The target was a DUF3078 domain-containing protein from Saprospiraceae, possibly a single domain of it.

Target sequence: MKGIHLFVFLCFLKPCFSQDLLFVRSFYSDDFSHWVLQDSNHVELGSIQSFQSFKTVRDHWNIRFGESSGSVKLHWKENPNEWDYLFNQISYYAAPVWPKQFDKWRITNNSANYSLSYTVDNEGINWSLYNSKEEVIAFMYNEYSRDLRDWIVEYDAQKIDPALLLFGVFLSCKYSTKEK

Starting minibinder: MPEGPLTSPEEQERRKREAEARETPAERHSRKLSHILMRYALAGGNLAAVAGDLLDLYREVLRDAQ

In silico complex, binder last:
């Protein structure tokens, strides 16, 4: 009886676990202009690429995912950390909550407000994306301890729009590697 | 699409092995627990969603303690 009860319990738990994974990998060792998005089997799902080679002018990026693509553009050059994003005709805007502090971001569209923030621990940089109710809807962290070149993104596809997720990934990659 | 130096399965497996070799058992357990807690939060605090992962980690801790 106890063994059958445990078996039924474990079978029930497996269908309820629905976390999705995305892997984000720098294409180059020491240049963060090109990120490849992969599944757990190293199959390419998309990319995030700068249109510009020089680090000081990377203000226009292409995001590709599956059959869809979009772009991220600097909102204006005089305030260089505000971004406009368009993906499948859905627009987002992002800016830091506080000027020149890049650990907390406000992301908005016509429908809702989101926040994106990071903390640092012994394993590296941990980004969290929150909905307007301050519920977490995605995490992004270093796959290898303190290595900024490889990231794991965990999310629930029922809670997050793919366009929003990709914008969060872009901001997280760019502002984790901004000084480097 | 041609693979870059860091995106190939061979390079990723090598980096994974090197990272795992640097970790102590305590560091590995702590990292795995932290990731389970992230999944728990994503599941809206649903313990059933992570119960299997917790059990697997518990068994790993016991193996490493002998």
């Amino acid at each position: 009886m106890k063994g059958i009860h445990l078996f039924v319990f474990l079978c029930f738990l497996k269908p309820c676990f629905s976390q999705d994974l995305l892997f984000v990998r720098s294409f180059y060792s020491d240049d963060f202009s090109h990120w490849v998005l992969q599944d757990s089997n190293h199959v390419e799902l998309g990319s995030i690429q700068s249109f510009q080679s020089f680090k000081t002018v990377r203000d226009h990026w292409n995001i590709r995912f599956g059959e869809s693509s979009g772009s991220v553009k600097l909102h204006w050059k005089e305030n260089p950390n505000e971004w406009d994003y368009l993906f499948n005709q859905i627009s987002y805007y992002a800016a830091p909550v506080w000027p020149k502090q890049f650990d907390k971001w406000r992301i908005t569209n016509n429908s809702a407000n989101y926040s994106l923030s990071y903390t640092v621990d012994n394993e590296g940089i941990n980004w969290s994306l929150y909905n307007s109710k301050e519920e977490v809807i995605a995490f992004m962290y270093n796959e290898y301890s303190r290595d900024l070149r490889d990231w794991i993104v965990e999310y629930d596809a029922q809670k997050i729009d793919p366009a929003l997720l990709l914008f969060g990934v872009f901001l997280s990659c760019k502002y984790s590697t901004k000084e480097k | 699409m041609p693979e870059g130096p860091l995106t190939s399965p061979e390079e990723q497996e090598r980096r994974k092995r090197e990272a795992e070799a640097r970790e102590t058992p305590a560091e590995r357990h702590s990292r795995k627990l932290s990731h389970i807690l992230m999944r728990y939060a994503l599941a809206g605090g649903n313990l059933a969603a992570v119960a299997g992962d917790l059990l697997d980690l518990y068994r790993e801790v016991l193996r490493d303690a002998q």

All structures and binding outcomes below were computed, and none was measured.

## Variant 1: A19G/R39F

Binder A19, in helix 1, lay against target Y144, while R39, in helix 2, touched target Q19 and formed a salt bridge with E154. A19G/R39F was predicted to perform far below the baseline, which at this point was the starting design.

No reliable pose emerged. Phenylalanine could not replace the charge pair, and glycine may have loosened helix 1, but the two effects could not be separated.

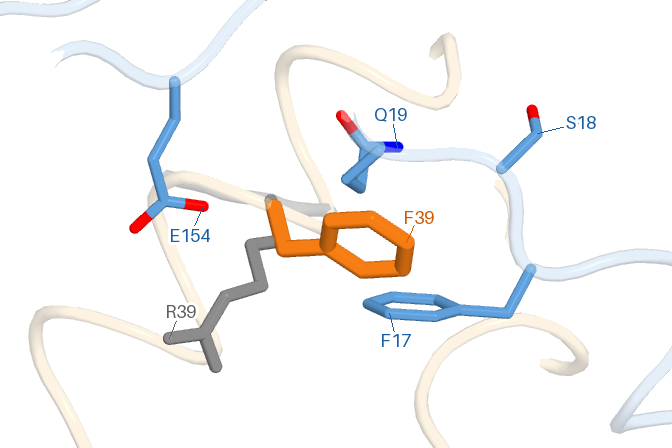
R39F overlaid on the baseline pose near target F17, S18, Q19 and E154, with the old side chain gray, the new one orange and target residues blue. Here and below, any dashes link polar atoms that lie close in one sampled model; some don't hold up in repeat predictions, and the text doesn't count them.

## Variant 2: R15I/R31K/L42E

Binder R15, in helix 1, rested on target Y144 and paired with D147 and D150. In helix 2, R31 touched target E123, and L42 sat among target residues including V136, I137, F139, E154 and Y155. The modeled interface after R15I/R31K/L42E was plausibly far less stable.

The binder could not be placed with confidence. Likely costs were the removal of R15's salt bridges and the arrival of a carboxylate in a largely hydrophobic patch beside acidic target E154.

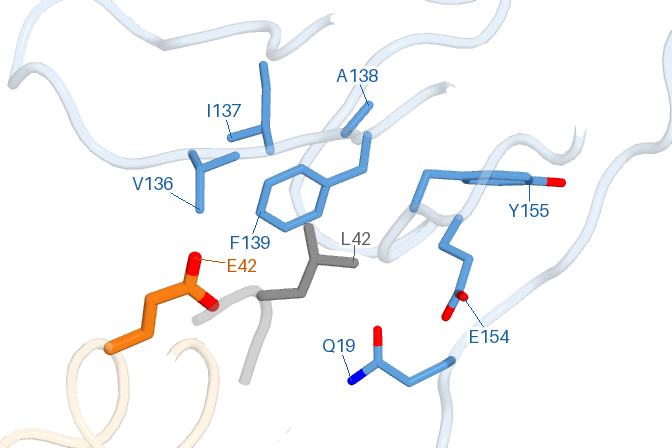
L42E overlaid on the baseline pose among target V136, I137, F139, E154 and Y155.

## Variant 3: G4F/P5M/R15N

G4 and P5, in the binder's N-terminal loop, only grazed target F27, and R15 engaged target Y144, D147 and D150. For G4F/P5M/R15N, the model expected binding to fall sharply.

The pose was uncertain. Short, neutral asparagine may have served the aspartates poorly, although the bulkier loop could also have been responsible.

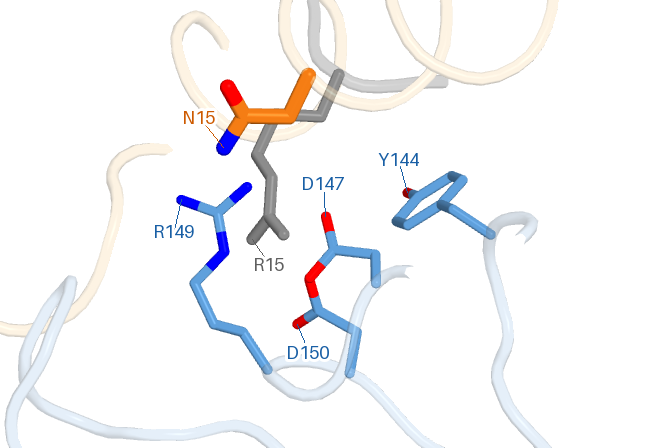
R15N with target Y144, D147, R149 and D150.

## Variant 4: M1R/G4Q/A19S

Binder M1 had no lasting contact, G4 brushed target F27, and A19 lay against target Y144. M1R/G4Q/A19S was expected to strengthen the complex and became the baseline.

S19 kept the Y144 contact and added a hydrogen bond to the backbone of target S145. Neither R1 nor Q4 engaged the target steadily, and binder T7 lost contact with target F27. The small serine hydroxyl offered the clearest explanation for the gain, though it was not tested alone.

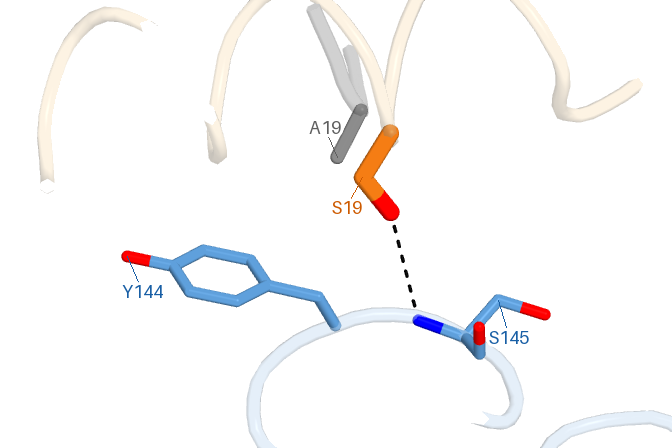
A19S with target Y144 and S145.

## Variant 5: R31L/R39Y

In the new baseline, binder R31 and R39 formed salt bridges with target E123 and E154, respectively. When R31L/R39Y was modeled, the complex was greatly destabilized.

L31 made no sustained contact, and Y39 leaned on target Q19 instead of E154. Helix 2 had lost its charge pairing with both glutamates, which probably contributed.

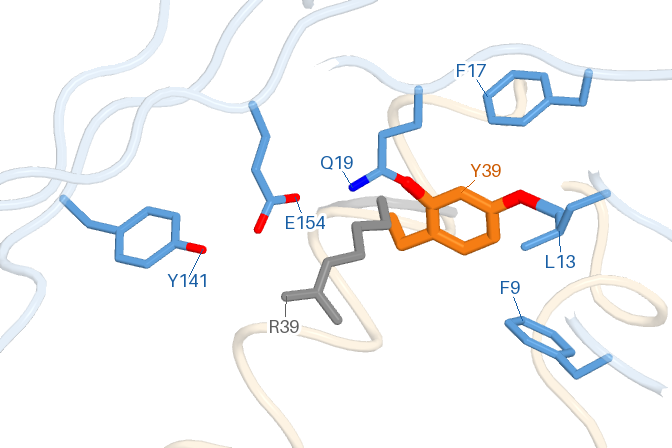
R39Y with target F17, Q19, Y141 and E154.

## Variant 6: R15H/R31G

Binder R15 was paired with target D147 and D150, and R31 with target E123. The R15H/R31G variant was predicted to perform on par with the baseline and was not kept.

H15 contacted target Y144 and hydrogen-bonded to D147, R149 and D150, while G31 hardly reached E123. Binder Q12 lost its hydrogen bonds to Y144, but E23 gained one to the target S145 backbone. Histidine seemed to preserve a polar network that isoleucine and asparagine may not have supported. The R31 salt bridge looked dispensable here, pointing to R39Y as the larger cost in variant 5.

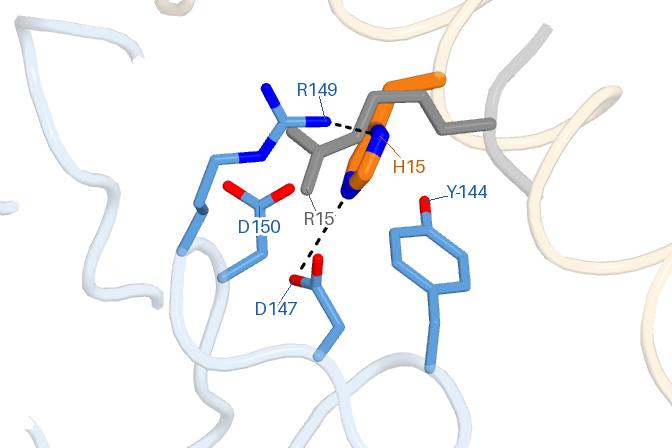
R15H with target Y144, D147, R149 and D150.

## Variant 7: P9S/M38V/N46L

Binder P9, in helix 1, touched target H42, and M38, in helix 2, rested on target F139. N46, in a binder loop, had no regular partner. The P9S/M38V/N46L binder was computed to underperform the baseline.

S9 and V38 kept the same partners and L46 found none, so the contacts did not explain the decline. One possibility was that β-branched valine suited the helix less well than methionine.

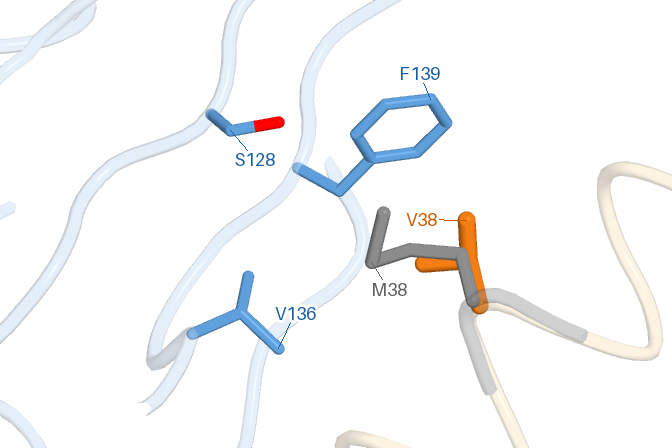
M38V with target S128, V136 and F139.

## Variant 8: E27Y/H35F

In helix 2, binder E27 sat near the like-charged target E123, and H35 lay against target Y141. The predicted interface after E27Y/H35F was plausibly as stable as before, and the baseline stood.

Y27 contacted E123 and hydrogen-bonded to target N122, while F35 stayed on Y141. Elsewhere, binder R15 lost its salt bridge with target D147. Any benefit from relieving the repulsion may have been offset by such losses.

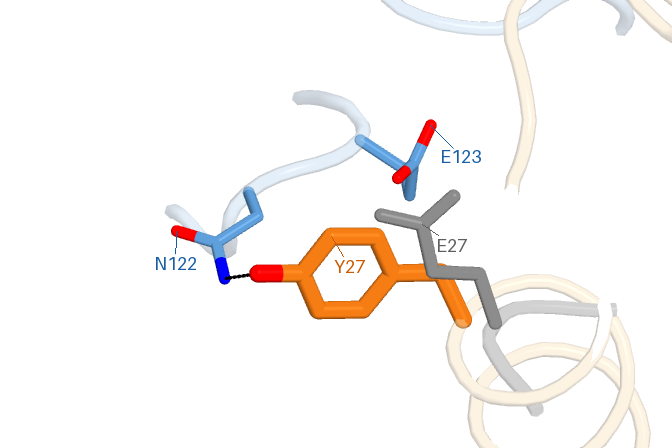
E27Y with target N122 and E123.

## Variant 9: Q12M/M38E

Binder Q12, in helix 1, hydrogen-bonded to target R25, Y144 and D150, and M38 covered target F139. For Q12M/M38E, binding was expected to drop steeply.

The model found no dependable pose. Methionine lacked the amide that served Q12's polar partners, and glutamate put a charge against an aromatic surface. Either could have caused the loss.

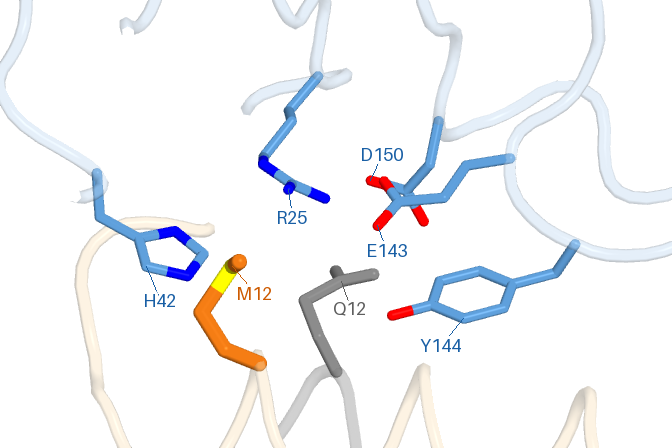
Q12M with target R25, H42, Y144 and D150.

## Variant 10: R22L/E27I/R39D

Binder R22, in helix 1, and E27 each sat near a like charge, target R146 and E123 respectively, while R39 paired with target E154. R22L/E27I/R39D was expected to weaken the complex.

L22 lacked a steady partner, I27 only skimmed E123, and binder S19 lost its hydrogen bond to target S145. D39 turned the attraction to E154 into a repulsion, which probably outweighed any relief at the other two positions.

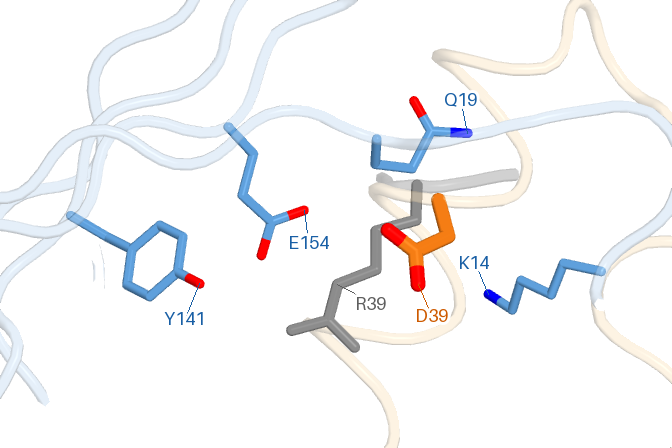
R39D with target K14, Q19, Y141 and E154.

## Variant 11: R15F/R22D/R39Y

Binder R15 and R39 held salt bridges with target D147/D150 and E154, respectively, and R22 lay near target R146. Modeling R15F/R22D/R39Y gave a much less stable complex.

No trustworthy pose was obtained. Aspartate might have complemented R146, but aromatic rings at 15 and 39 removed charge pairing from both helices, the likelier influence.

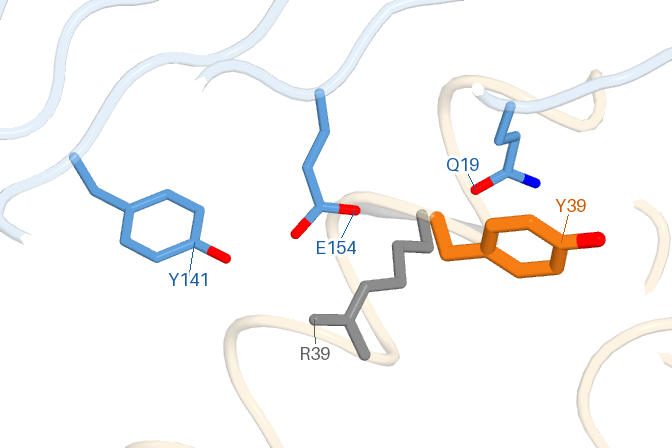
R39Y overlaid on the baseline pose near target Q19, Y141 and E154.

## Variant 12: T7A/K16R

T7, in the binder's N-terminal loop, touched target V36 and made a backbone hydrogen bond with Q38. Binder K16, in helix 1, lay on target Y144. T7A/K16R was predicted to perform better than the baseline and replaced it.

The pose shifted. A7 had no persistent contact, and R16 remained on Y144. Binder L6 moved from target Y28 and S29 onto F27 and V36, and R22 gained a hydrogen bond to the target S145 backbone. Releasing T7 may have let L6 reach a more hydrophobic surface, or arginine's flat guanidinium may have suited the tyrosine ring better.

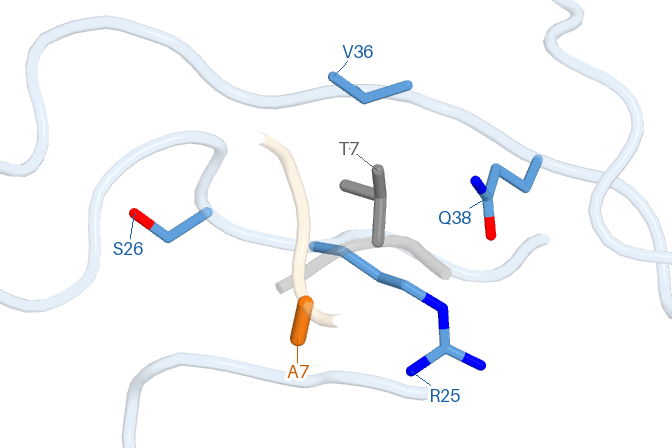
T7A with target R25, S26, V36 and Q38.

## Variant 13: R22P/L42F

Binder R22 now hydrogen-bonded to target S145, still close to R146. L42 nestled against target V136, I137, F139 and Y155, with a backbone hydrogen bond to K159. The R22P/L42F binder was predicted to fall far short of the baseline.

Its placement was unreliable. Proline could have distorted helix 1, and phenylalanine may have been too bulky for the leucine site.

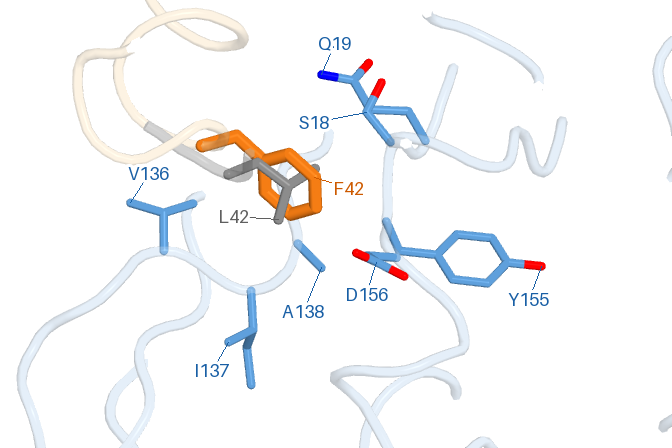
L42F with target V136, I137, A138, Y155 and D156.

## Variant 14: R22L/H35I

Binder R22 lay by target S145 and R146, and H35 rested on target Y141. The modeled interface after R22L/H35I was plausibly more stable, and this became the baseline.

L22 made only glancing contact with R146, I35 stayed on Y141, and binder A41 gained contact with target V136. Removing a like charge and placing a nonpolar side chain on the tyrosine could each have helped. R22L had also been part of variant 10, which suggested that its companions caused that decline.

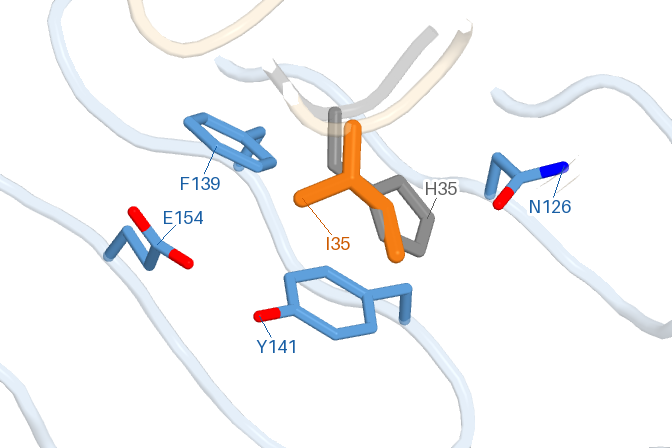
H35I with target N126, F139, Y141 and E154.

## Variant 15: R1M/A41Y

By now binder R1 formed salt bridges with target D30 and D31, and A41, in helix 2, touched target V136. For R1M/A41Y, the model expected binding to hold, so the baseline was retained.

M1 disengaged from the target, and Y41 stayed on V136. The terminal salt bridges may have been worth little, or the larger tyrosine may have compensated for them.

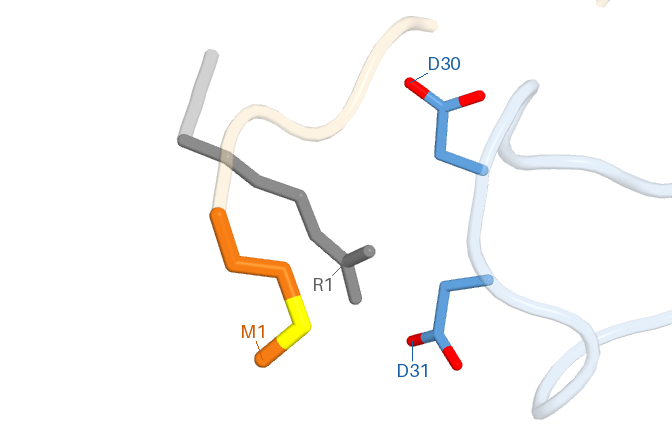
R1M with target D30 and D31.

## Variant 16: L22Q/L42E

Binder L22 brushed target R146, and L42 occupied the patch around target V136, I137, F139 and Y155. L22Q/L42E was expected to weaken the complex severely.

As in variant 2, which shared L42E, there was no convincing pose. Since position 22 had little contact to lose, a charge in the hydrophobic patch was the more likely cause.

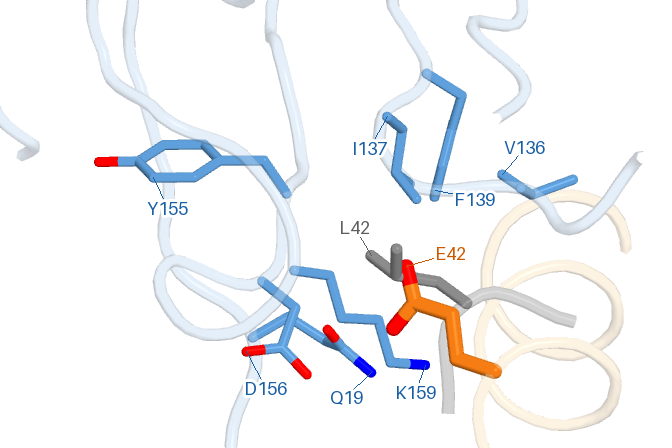
L42E overlaid on the baseline pose among target V136, I137, F139, Y155 and K159.

## The best design and what the predictions favored

Variant 14 was the best overall, carrying M1R/G4Q/T7A/K16R/A19S/R22L/H35I. It was predicted to bind far better than the starting design, with a confidently modeled interface.

Final sequence: RPEQPLASPEEQERRRRESEALETPAERHSRKLSIILMRYALAGGNLAAVAGDLLDLYREVLRDAQ

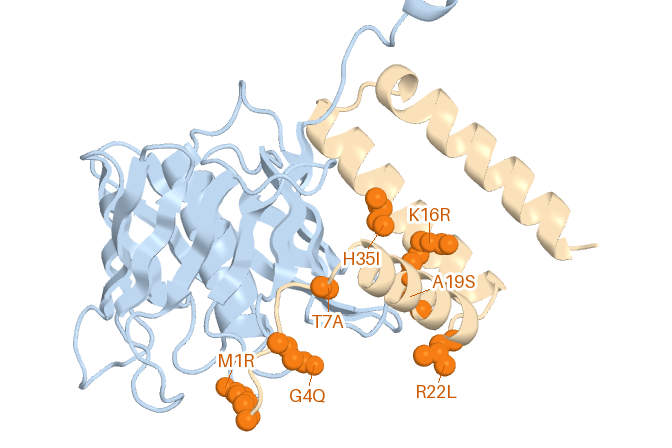
The final complex, with the target pale blue, the binder pale orange and side chains that differ from the start as orange spheres.

No substitution was tested alone, so the preferences at individual positions remained inferences. On helix 1, the predictions favored a polar network around target Y144. Binder Q12 supplied hydrogen bonds to target R25, Y144 and D150, and position 15 took arginine, or possibly histidine, near D150. Binder R16 and S19 lay against Y144, with the serine also bonding to the target S145 backbone. Leucine at 22 avoided a like charge beside target R146.

On helix 2, the predictions favored nonpolar side chains along the target's strands, with binder I35 on Y141, M38 on V136 and F139, and L42 among V136, I137, F139 and Y155. Arginine at 39 was preferred for its salt bridge with target E154. In the binder's N-terminal loop, L6 provided hydrophobic contact with target F27 and V36. Binder positions 1, 27, 31 and 41 appeared more tolerant.

The predictions argued most consistently against glutamate at 42, aromatic or acidic replacements for R39, and isoleucine, asparagine or phenylalanine at 15. With less evidence, they also disfavored methionine at 12, proline at 22, valine or glutamate at 38, and phenylalanine at 42.